# Refining an antibody interface with a helix-turn-helix protein

The target is a helix-turn-helix protein from Actinomycetes: MAAAKPVLRWYDAFRVALDIVFEQNAISLEAVAERLAMSPRTLQRRLAEHETNWRTEVERVRQERALALLSDPELPMRSIARRLGYSDERALRRAVRRWHGAPPFAVRDGLVAG

The starting antibody Fv, with each chain numbered sequentially: VH: QVQLQESGPGLVKPSETLSLTCTVSGGSISSLRYFWGWIRQPPGKGLEWIGSINALGITHYNPSLKSRVTISVDTSKNQFSLKMNSMTAADTAVYYCARLDIRGLGGPLPHPVLVFAYWGQGTLVTVSS VL: QSALTQPPSVSGAPGQRVAISCTGSSANSGGLYYVHWYQQLPRTAPKLLIYGDSFRPSGVPDRFSGSQSGTSASLVITGLQPEDEADYFCQSRPYGSTSAVFGTGTKVTVL

Here is the predicted structure of the unmutated complex.
């Protein structure tokens, strides 16, 4: 690290940008591409070069954020669905069952401390 | 690979506030897959969970301590912290920070569980006038 | 919140089998969610040994095994080694509770 700390790889910057658009509830390829100062087409190409794609990355973030949000017993399922960019609770339920084999309420019960 | 290190004062006066920080290296506190917890152990005694927090700021507290405990996260510094008000001699203990891992995802358990998977070295906090 | 009950100590000669019990408090009908076990070597932090009643993390020898009956759990060490001399803590969430609760701890002595 003689010259400087390593520059963040573009993928690390992509992941930060993706997290920001989830926080802002403005999840789109276009929004992330704008934050990275590249076109959506260029972003898709770089994701492909990294052996991934937009849908896969959104799914990964959705899965991780769903677990974190489910740990809040006061947060309604419809609010979780909205924050993850799902159209409704039913879409969230299908996703959680796909990821974990259990409905959201059962997953929530397991995420309380202990 | 992940490492946690507690830092803060080793001596606190009665009625004052304890402030501890846990610095995380070899991993990111921004990761939404983990919770970050505080546990204490009075000398020669057992373990007591204090509370836990995730990267979104969602907290769980031990009900017996909740009224005087605040846990917070600072993702820009890769740190999380404990504040505990109104310290007394009974609060003298080794304080540990830990990463809680979610286990059983897509696996053998019908529900995911949180386990204290990685622990810091611990820091002794003595409450004495 | 009541700690989970463990015997204060157990002992065995090298190569022997020891078992450590972990029992829920009668206040919650003794019901336990999943039980985890931690090993604490002298003057060190605890280390995860068993999770989800019976699963071993990578790197934990198979001479350690766990089981659970709903109100009681057991950690068994077979082929006891001198390096197994430590304190052992169970941890669970009592049924109906949202709190992580540790056991009282058991000192294992290798004779």
């Amino acid at each position: 690290m003689a010259a400087a700390k390593p520059v963040l790889r573009w993928y690390d910057a992509f992941r930060v940008a993706l997290d920001i658009v989830f926080e802002q509830n403005a999840i789109s390829l276009e929004a992330v591409a704008e934050r990275l100062a590249m076109s959506p087409r260029t972003l898709q190409r770089r994701l492909a070069e990294h052996e991934t794609n937009w849908r896969t990355e959104v799914e990964r973030v959705r899965q991780e954020r769903a677990l974190a949000l489910l740990s809040d017993p006061e947060l309604p399922m419809r609010s979780i669905a909205r924050r993850l960019g799902y159209s409704d609770e039913r879409a969230l339920r299908r996703a959680v069952r796909r990821w974990h084999g259990a409905p959201p309420f059962a997953v929530r019960d397991g995420l309380v401390a202990g | 690979q992940v490492q946690l290190q507690e830092s803060g004062p080793g001596l606190v006066k009665p009625s004052e506030t304890l402030s501890l920080t846990c610095t995380v290296s070899g991993g990111s506190i921004s990761s939404l897959r983990y919770f970050w917890g505080w546990i204490r152990q009075p000398p020669g005694k057992g373990l007591e969970w204090i509370g836990s927090i995730n990267a979104l700021g969602i907290t769980h507290y031990n009900p017996s301590l909740k009224s005087r405990v605040t846990i917070s996260v600072d993702t820009s510094k890769n740190q999380f912290s404990l504040k505990m008000n109104s310290m007394t001699a009974a609060d003298t203990a080794v304080y540990y920070c830990a990463r809680l891992d979610i286990r059983g995802l897509g696996g053998p358990l019908p529900h995911p569980v949180l386990v204290f998977a990685y622990w810091g070295q611990g820091t002794l906090v003595t409450v004495s006038s | 919140q009541s700690a989970l009950t463990q015997p204060p100590s157990v002992s065995g000669a090298p190569g022997q089998r020891v078992a450590i019990s972990c029992t829920g408090s009668s206040a919650n009908s003794g019901g336990l969610y999943y039980v985890h076990w931690y090993q604490q070597l002298p003057r060190t932090a605890p280390k995860l040994l068993i999770y989800g009643d019976s699963f071993r993390p990578s790197g934990v020898p198979d001479r350690f095994s766990g089981s659970q009956s709903g109100t009681s759990a057991s950690l068994v060490i077979t082929g006891l080694q001198p390096e197994d001399e430590a304190d052992y803590f169970c941890q669970s969430r009592p049924y109906g509770s949202t709190s992580a609760v540790f056991g009282t701890g058991t000192k294992v002595t290798v004779l």

Every structure and effect described here comes from computational prediction, not from measurement.

## The heavy-chain loops and target residues 64 to 71

The first step is heavy-chain Leu105Val, in CDR-H3, where the leucine rests against target Leu67 and His100. Predicted binding is stronger, and this becomes the running best. Valine keeps only the His100 contact, while heavy-chain Asn54 gains a hydrogen bond to target Ser71 and light-chain Tyr33 reaches target Asp109. The shorter side chain may let neighboring loops settle closer.

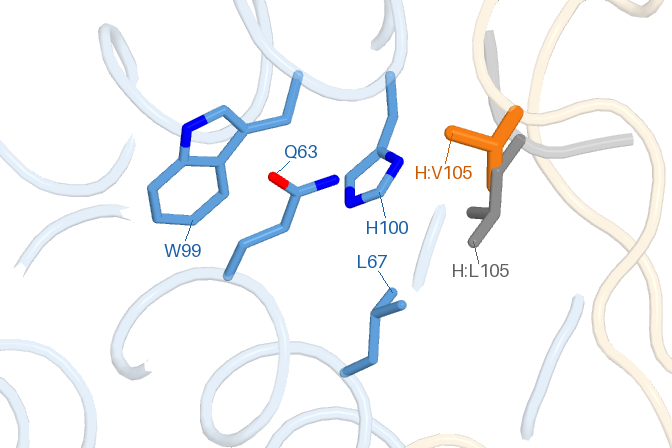
Heavy-chain Leu105Val, with the old side chain gray, the new one orange, and target residues including Leu67 and His100 blue. Here and below, any dashes link polar atoms that lie close in one sampled model; the discussion ignores those that don't recur across predictions.

Next comes heavy-chain Leu32His + Arg33Glu with light-chain Ala100Tyr. Leu32 lies against target Glu64, Arg65 and Ala68, Arg33 meets Glu64, and Ala100 grazes Ala113. Computed binding goes down sharply, with no reliable bound pose. Repulsion between the new glutamate and target Glu64 is plausible, but the three effects cannot be separated.

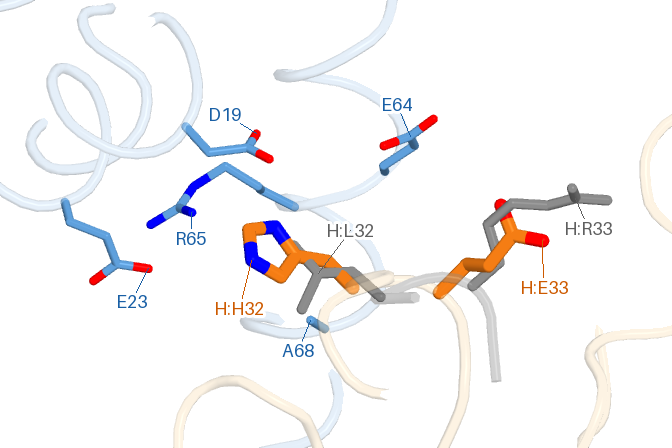
Heavy-chain Leu32His + Arg33Glu with target Glu64, Arg65 and Ala68.

Heavy-chain Leu32Ile alone reshapes the side chain touching target Glu64, Arg65 and Ala68. It underperforms in silico and is dropped. Isoleucine loses Ala68, and both the heavy-chain Asn54 bond to target Ser71 and the light-chain Arg93 salt bridge to target Asp109 disappear. Branching nearer the backbone probably fits this helix surface less well.

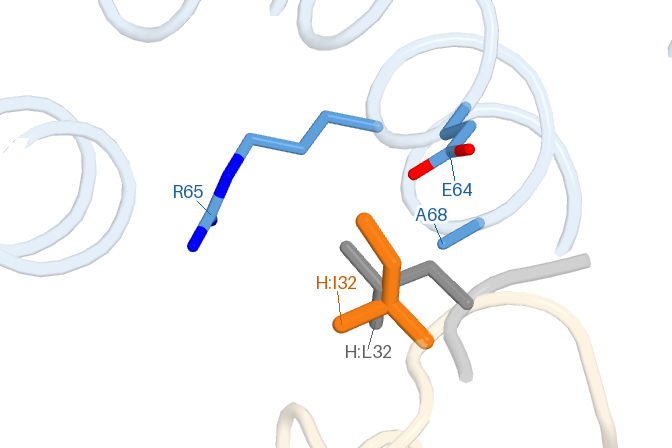
Heavy-chain Leu32Ile beside target Glu64, Arg65 and Ala68.

In heavy-chain His60Asn + Gly106Arg + Leu114Arg, the original histidine hydrogen-bonds to the target Ser71 backbone and touches Val112. Gly106 has no stable partner, and Leu114 sits against target Leu111. Predicted affinity falls steeply, and no dependable pose emerges. Putting a charge into a leucine-leucine contact is one possible cause, and shortening the hydrogen-bonding side chain is another.

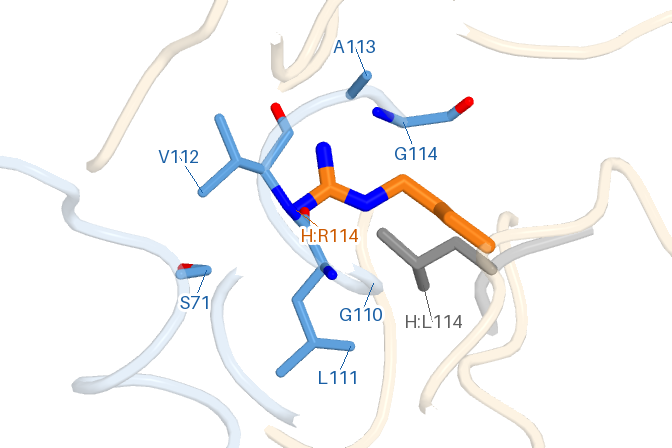
Heavy-chain Leu114Arg, overlaid on the earlier design's pose, with target Ser71, Leu111 and Val112.

Heavy-chain Asn54Leu replaces a CDR-H2 amide that hydrogen-bonds to target Ser71 and the Ala68 backbone. This single replacement is predicted to weaken binding greatly, leaving the antibody's placement uncertain. Leucine is similar in size, but its side chain cannot form either bond, which suggests that polarity matters here.

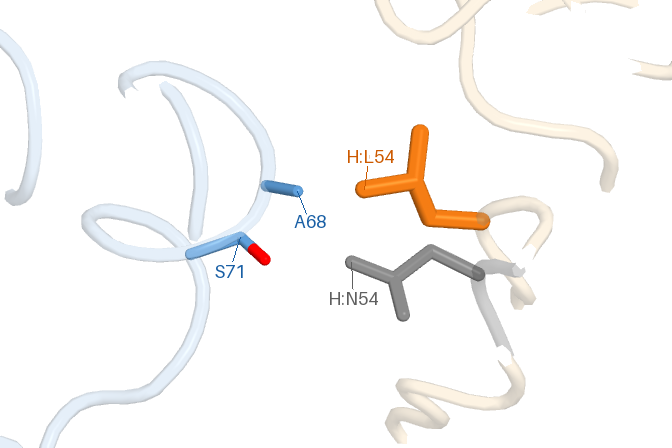
Heavy-chain Asn54Leu with target Ala68 and Ser71.

## CDR-H3, the light chain and the target's C-terminal region

The next step joins heavy-chain Phe35Leu to light-chain Arg93His + Ala100Val. Phe35 contacts target Ser71, Arg93 holds target Asp109 through a salt bridge and a bond to its backbone, and Ala100 brushes target Ala113. Predicted binding is much weaker, without a trustworthy pose. Histidine, shorter and mostly neutral, probably cannot keep the salt bridge, though the other replacements may contribute.

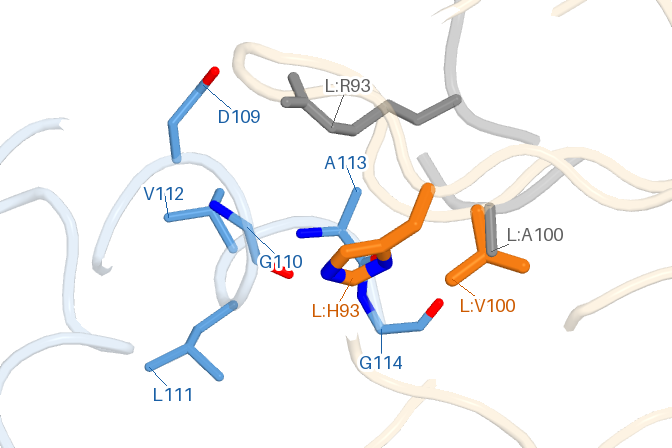
Light-chain Arg93His + Ala100Val, overlaid on the earlier design's pose, with target Asp109 and Ala113.

Heavy-chain Ile58Phe + Pro112Tyr + Leu114Gln alters three packing residues: Ile58 meets target Asp72, Pro112 meets target His100 and Val107, and Leu114 meets target Leu111. The variant underperforms badly in silico and cannot be placed reliably. Aromatic bulk, lost proline rigidity or an amide in a hydrophobic contact could each be responsible.

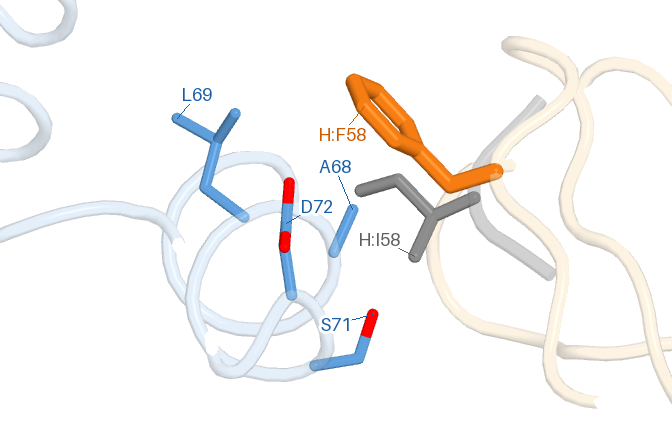
Heavy-chain Ile58Phe, overlaid on the earlier design's pose, with target Ser71 and Asp72.

Heavy-chain Ile102Val trims one carbon from a side chain lying against target Leu67 and Leu111. Computed binding is essentially unchanged, so the running best keeps isoleucine. Valine reaches both leucines, suggesting that the extra carbon adds little.

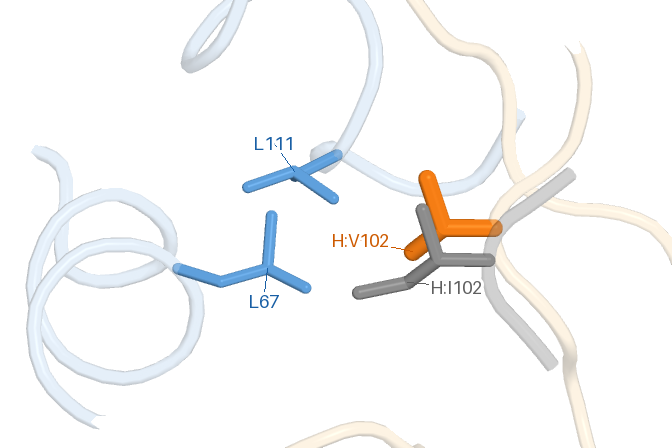
Heavy-chain Ile102Val with target Leu67 and Leu111.

Heavy-chain Ser52Glu + Pro110Thr comes with light-chain Tyr33Ile. Ser52 has no steady contact, and Pro110 skims target residues 100 to 102. Tyr33 covers target Asp109 and Gly110, hydrogen-bonding to the latter's backbone. Predicted affinity falls a long way, and the pose becomes uncertain. Losing tyrosine's ring and hydroxyl may matter, as may the added charge or a looser loop.

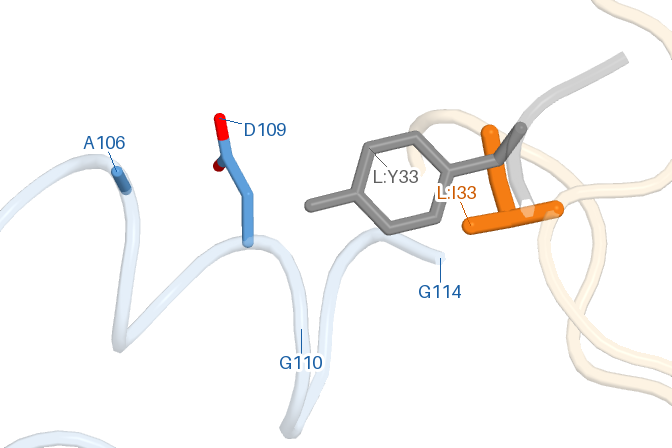
Light-chain Tyr33Ile near target Asp109 and Gly110.

Heavy-chain His111Leu replaces a residue that touches target Ala106 and hydrogen-bonds to its backbone. Computed binding goes up, and the replacement joins Val105 in the running best. The leucine only lightly contacts target His100, Ala102 and Val107, but heavy-chain Pro110 gains a backbone hydrogen bond to target His100. The benefit may therefore come from how the loop sits.

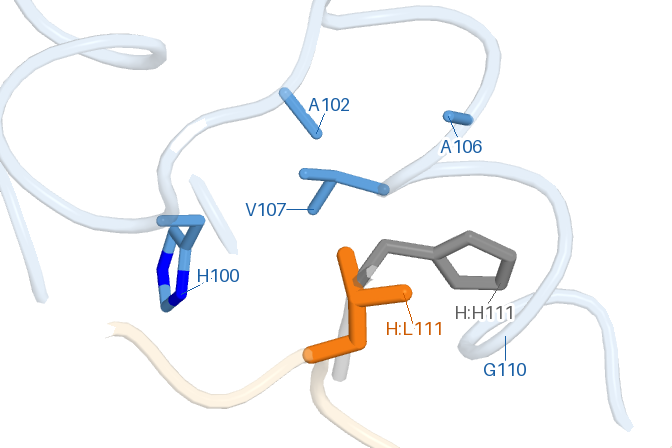
Heavy-chain His111Leu among target His100, Ala102, Ala106 and Val107.

## CDR-H2, CDR-L3 and the middle of CDR-H3

Heavy-chain Ile58Asn puts an amide where isoleucine leans on target Asp72. Predicted binding is far weaker, and isoleucine stays. Yet asparagine keeps that contact and adds hydrogen bonds to target Ser71 and the Ala68 backbone. The contacts do not explain the loss, a reminder that extra hydrogen bonds need not improve a design.

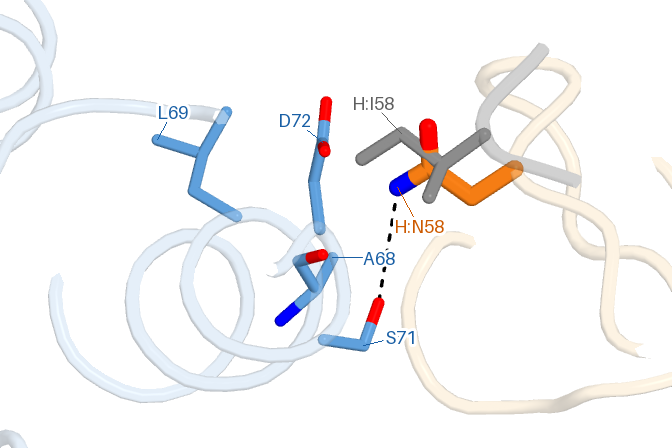
Heavy-chain Ile58Asn with target Ala68, Ser71 and Asp72.

Heavy-chain Ile58Thr + Val105Leu is then combined with light-chain Ala100Arg. In the running best, Ile58 touches target Asp72, Val105 no longer has a steady contact, and Ala100 shares a backbone-to-backbone hydrogen bond with target Ala113. Predicted affinity stays about level, and nothing is carried forward. Thr58 retains Asp72, Leu105 grazes target Leu67 and His100, and Arg100 bonds to the target Leu111 backbone. Heavy-chain Leu109 loses target His100 and Gly101, so gains and losses may cancel.

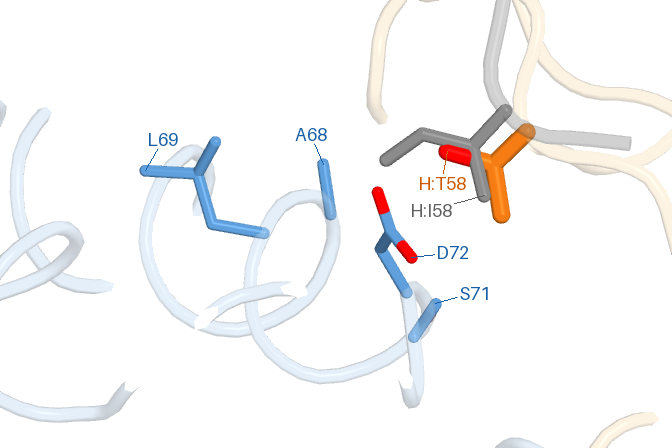
Heavy-chain Ile58Thr near target Ser71 and Asp72.

Another step pairs heavy-chain Ile58Thr with light-chain Thr98Arg + Ala100Arg. Ile58 and Ala100 start with the same contacts, while Thr98 brushes target Val112 and Ala113. This combination outperforms the running best in silico, and all three replacements are kept. Thr58 still meets target Asp72, Arg98 lies against target Val112, and Arg100 again bonds to the target Leu111 backbone.

Arginine's reach may suit this end of the target, and threonine may preserve a branched shape that isoleucine has and asparagine lacks. No single replacement can be credited, however.

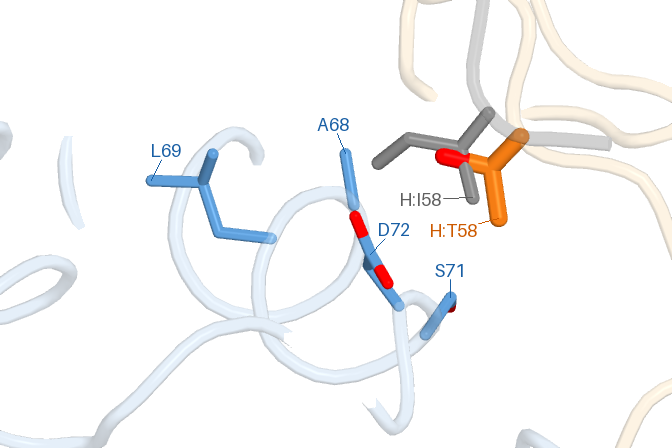
Heavy-chain Ile58Thr with target Ala68, Leu69, Ser71 and Asp72.

Heavy-chain Val105Leu is now made alone, lengthening a valine that has no stable target partner. It is predicted to weaken binding, so valine remains. Leucine contacts target Leu67 and His100, but heavy-chain Leu109 loses target His100 and Gly101, and heavy-chain Pro110 loses its bond to His100. This agrees with the first step: the larger residue seems to make its own contacts at the expense of others.

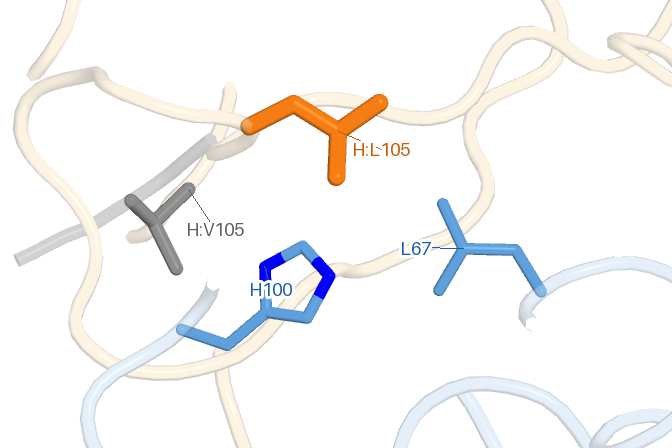
Heavy-chain Val105Leu with target Leu67 and His100, the previous binder overlaid on the new pose.

## The whole interface

The best design carries heavy-chain Ile58Thr + Leu105Val + His111Leu and light-chain Thr98Arg + Ala100Arg. Its predicted binding is much stronger than that of the starting design, with moderate confidence in the modelled interface.

Its sequence is: VH: QVQLQESGPGLVKPSETLSLTCTVSGGSISSLRYFWGWIRQPPGKGLEWIGSINALGTTHYNPSLKSRVTISVDTSKNQFSLKMNSMTAADTAVYYCARLDIRGVGGPLPLPVLVFAYWGQGTLVTVSS VL: QSALTQPPSVSGAPGQRVAISCTGSSANSGGLYYVHWYQQLPRTAPKLLIYGDSFRPSGVPDRFSGSQSGTSASLVITGLQPEDEADYFCQSRPYGSRSRVFGTGTKVTVL

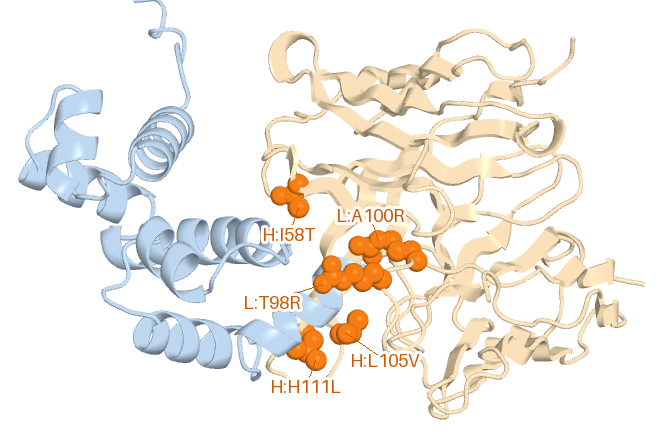
The final complex, with the target pale blue, the binder pale orange, and side chains that differ from the start as orange spheres.

Along target residues 64 to 72, the predictions favor heavy-chain leucine over isoleucine at 32, and isoleucine or threonine over asparagine at 58. They also favor polar Asn54 over leucine, although its hydrogen bonds are not evident in the final model. Heavy-chain Arg33, Phe35 and His60 complete this patch.

Around target Leu67 and Leu111, the favored surface is hydrophobic: heavy-chain isoleucine or valine at 102, with Pro112 and Leu114. Leucine is preferred at heavy-chain 111 and the smaller valine at 105, apparently letting Leu109 and Pro110 in that loop engage target His100.

At the target's C-terminus, the favored design uses light-chain Tyr33 for packing, Arg93 to pair with target Asp109, and arginines at 98 and 100. The predictions caution against an acid facing target Glu64, polar residues at heavy-chain 114, and removing light-chain Tyr33 or Arg93, though each of these warnings rests on combined replacements.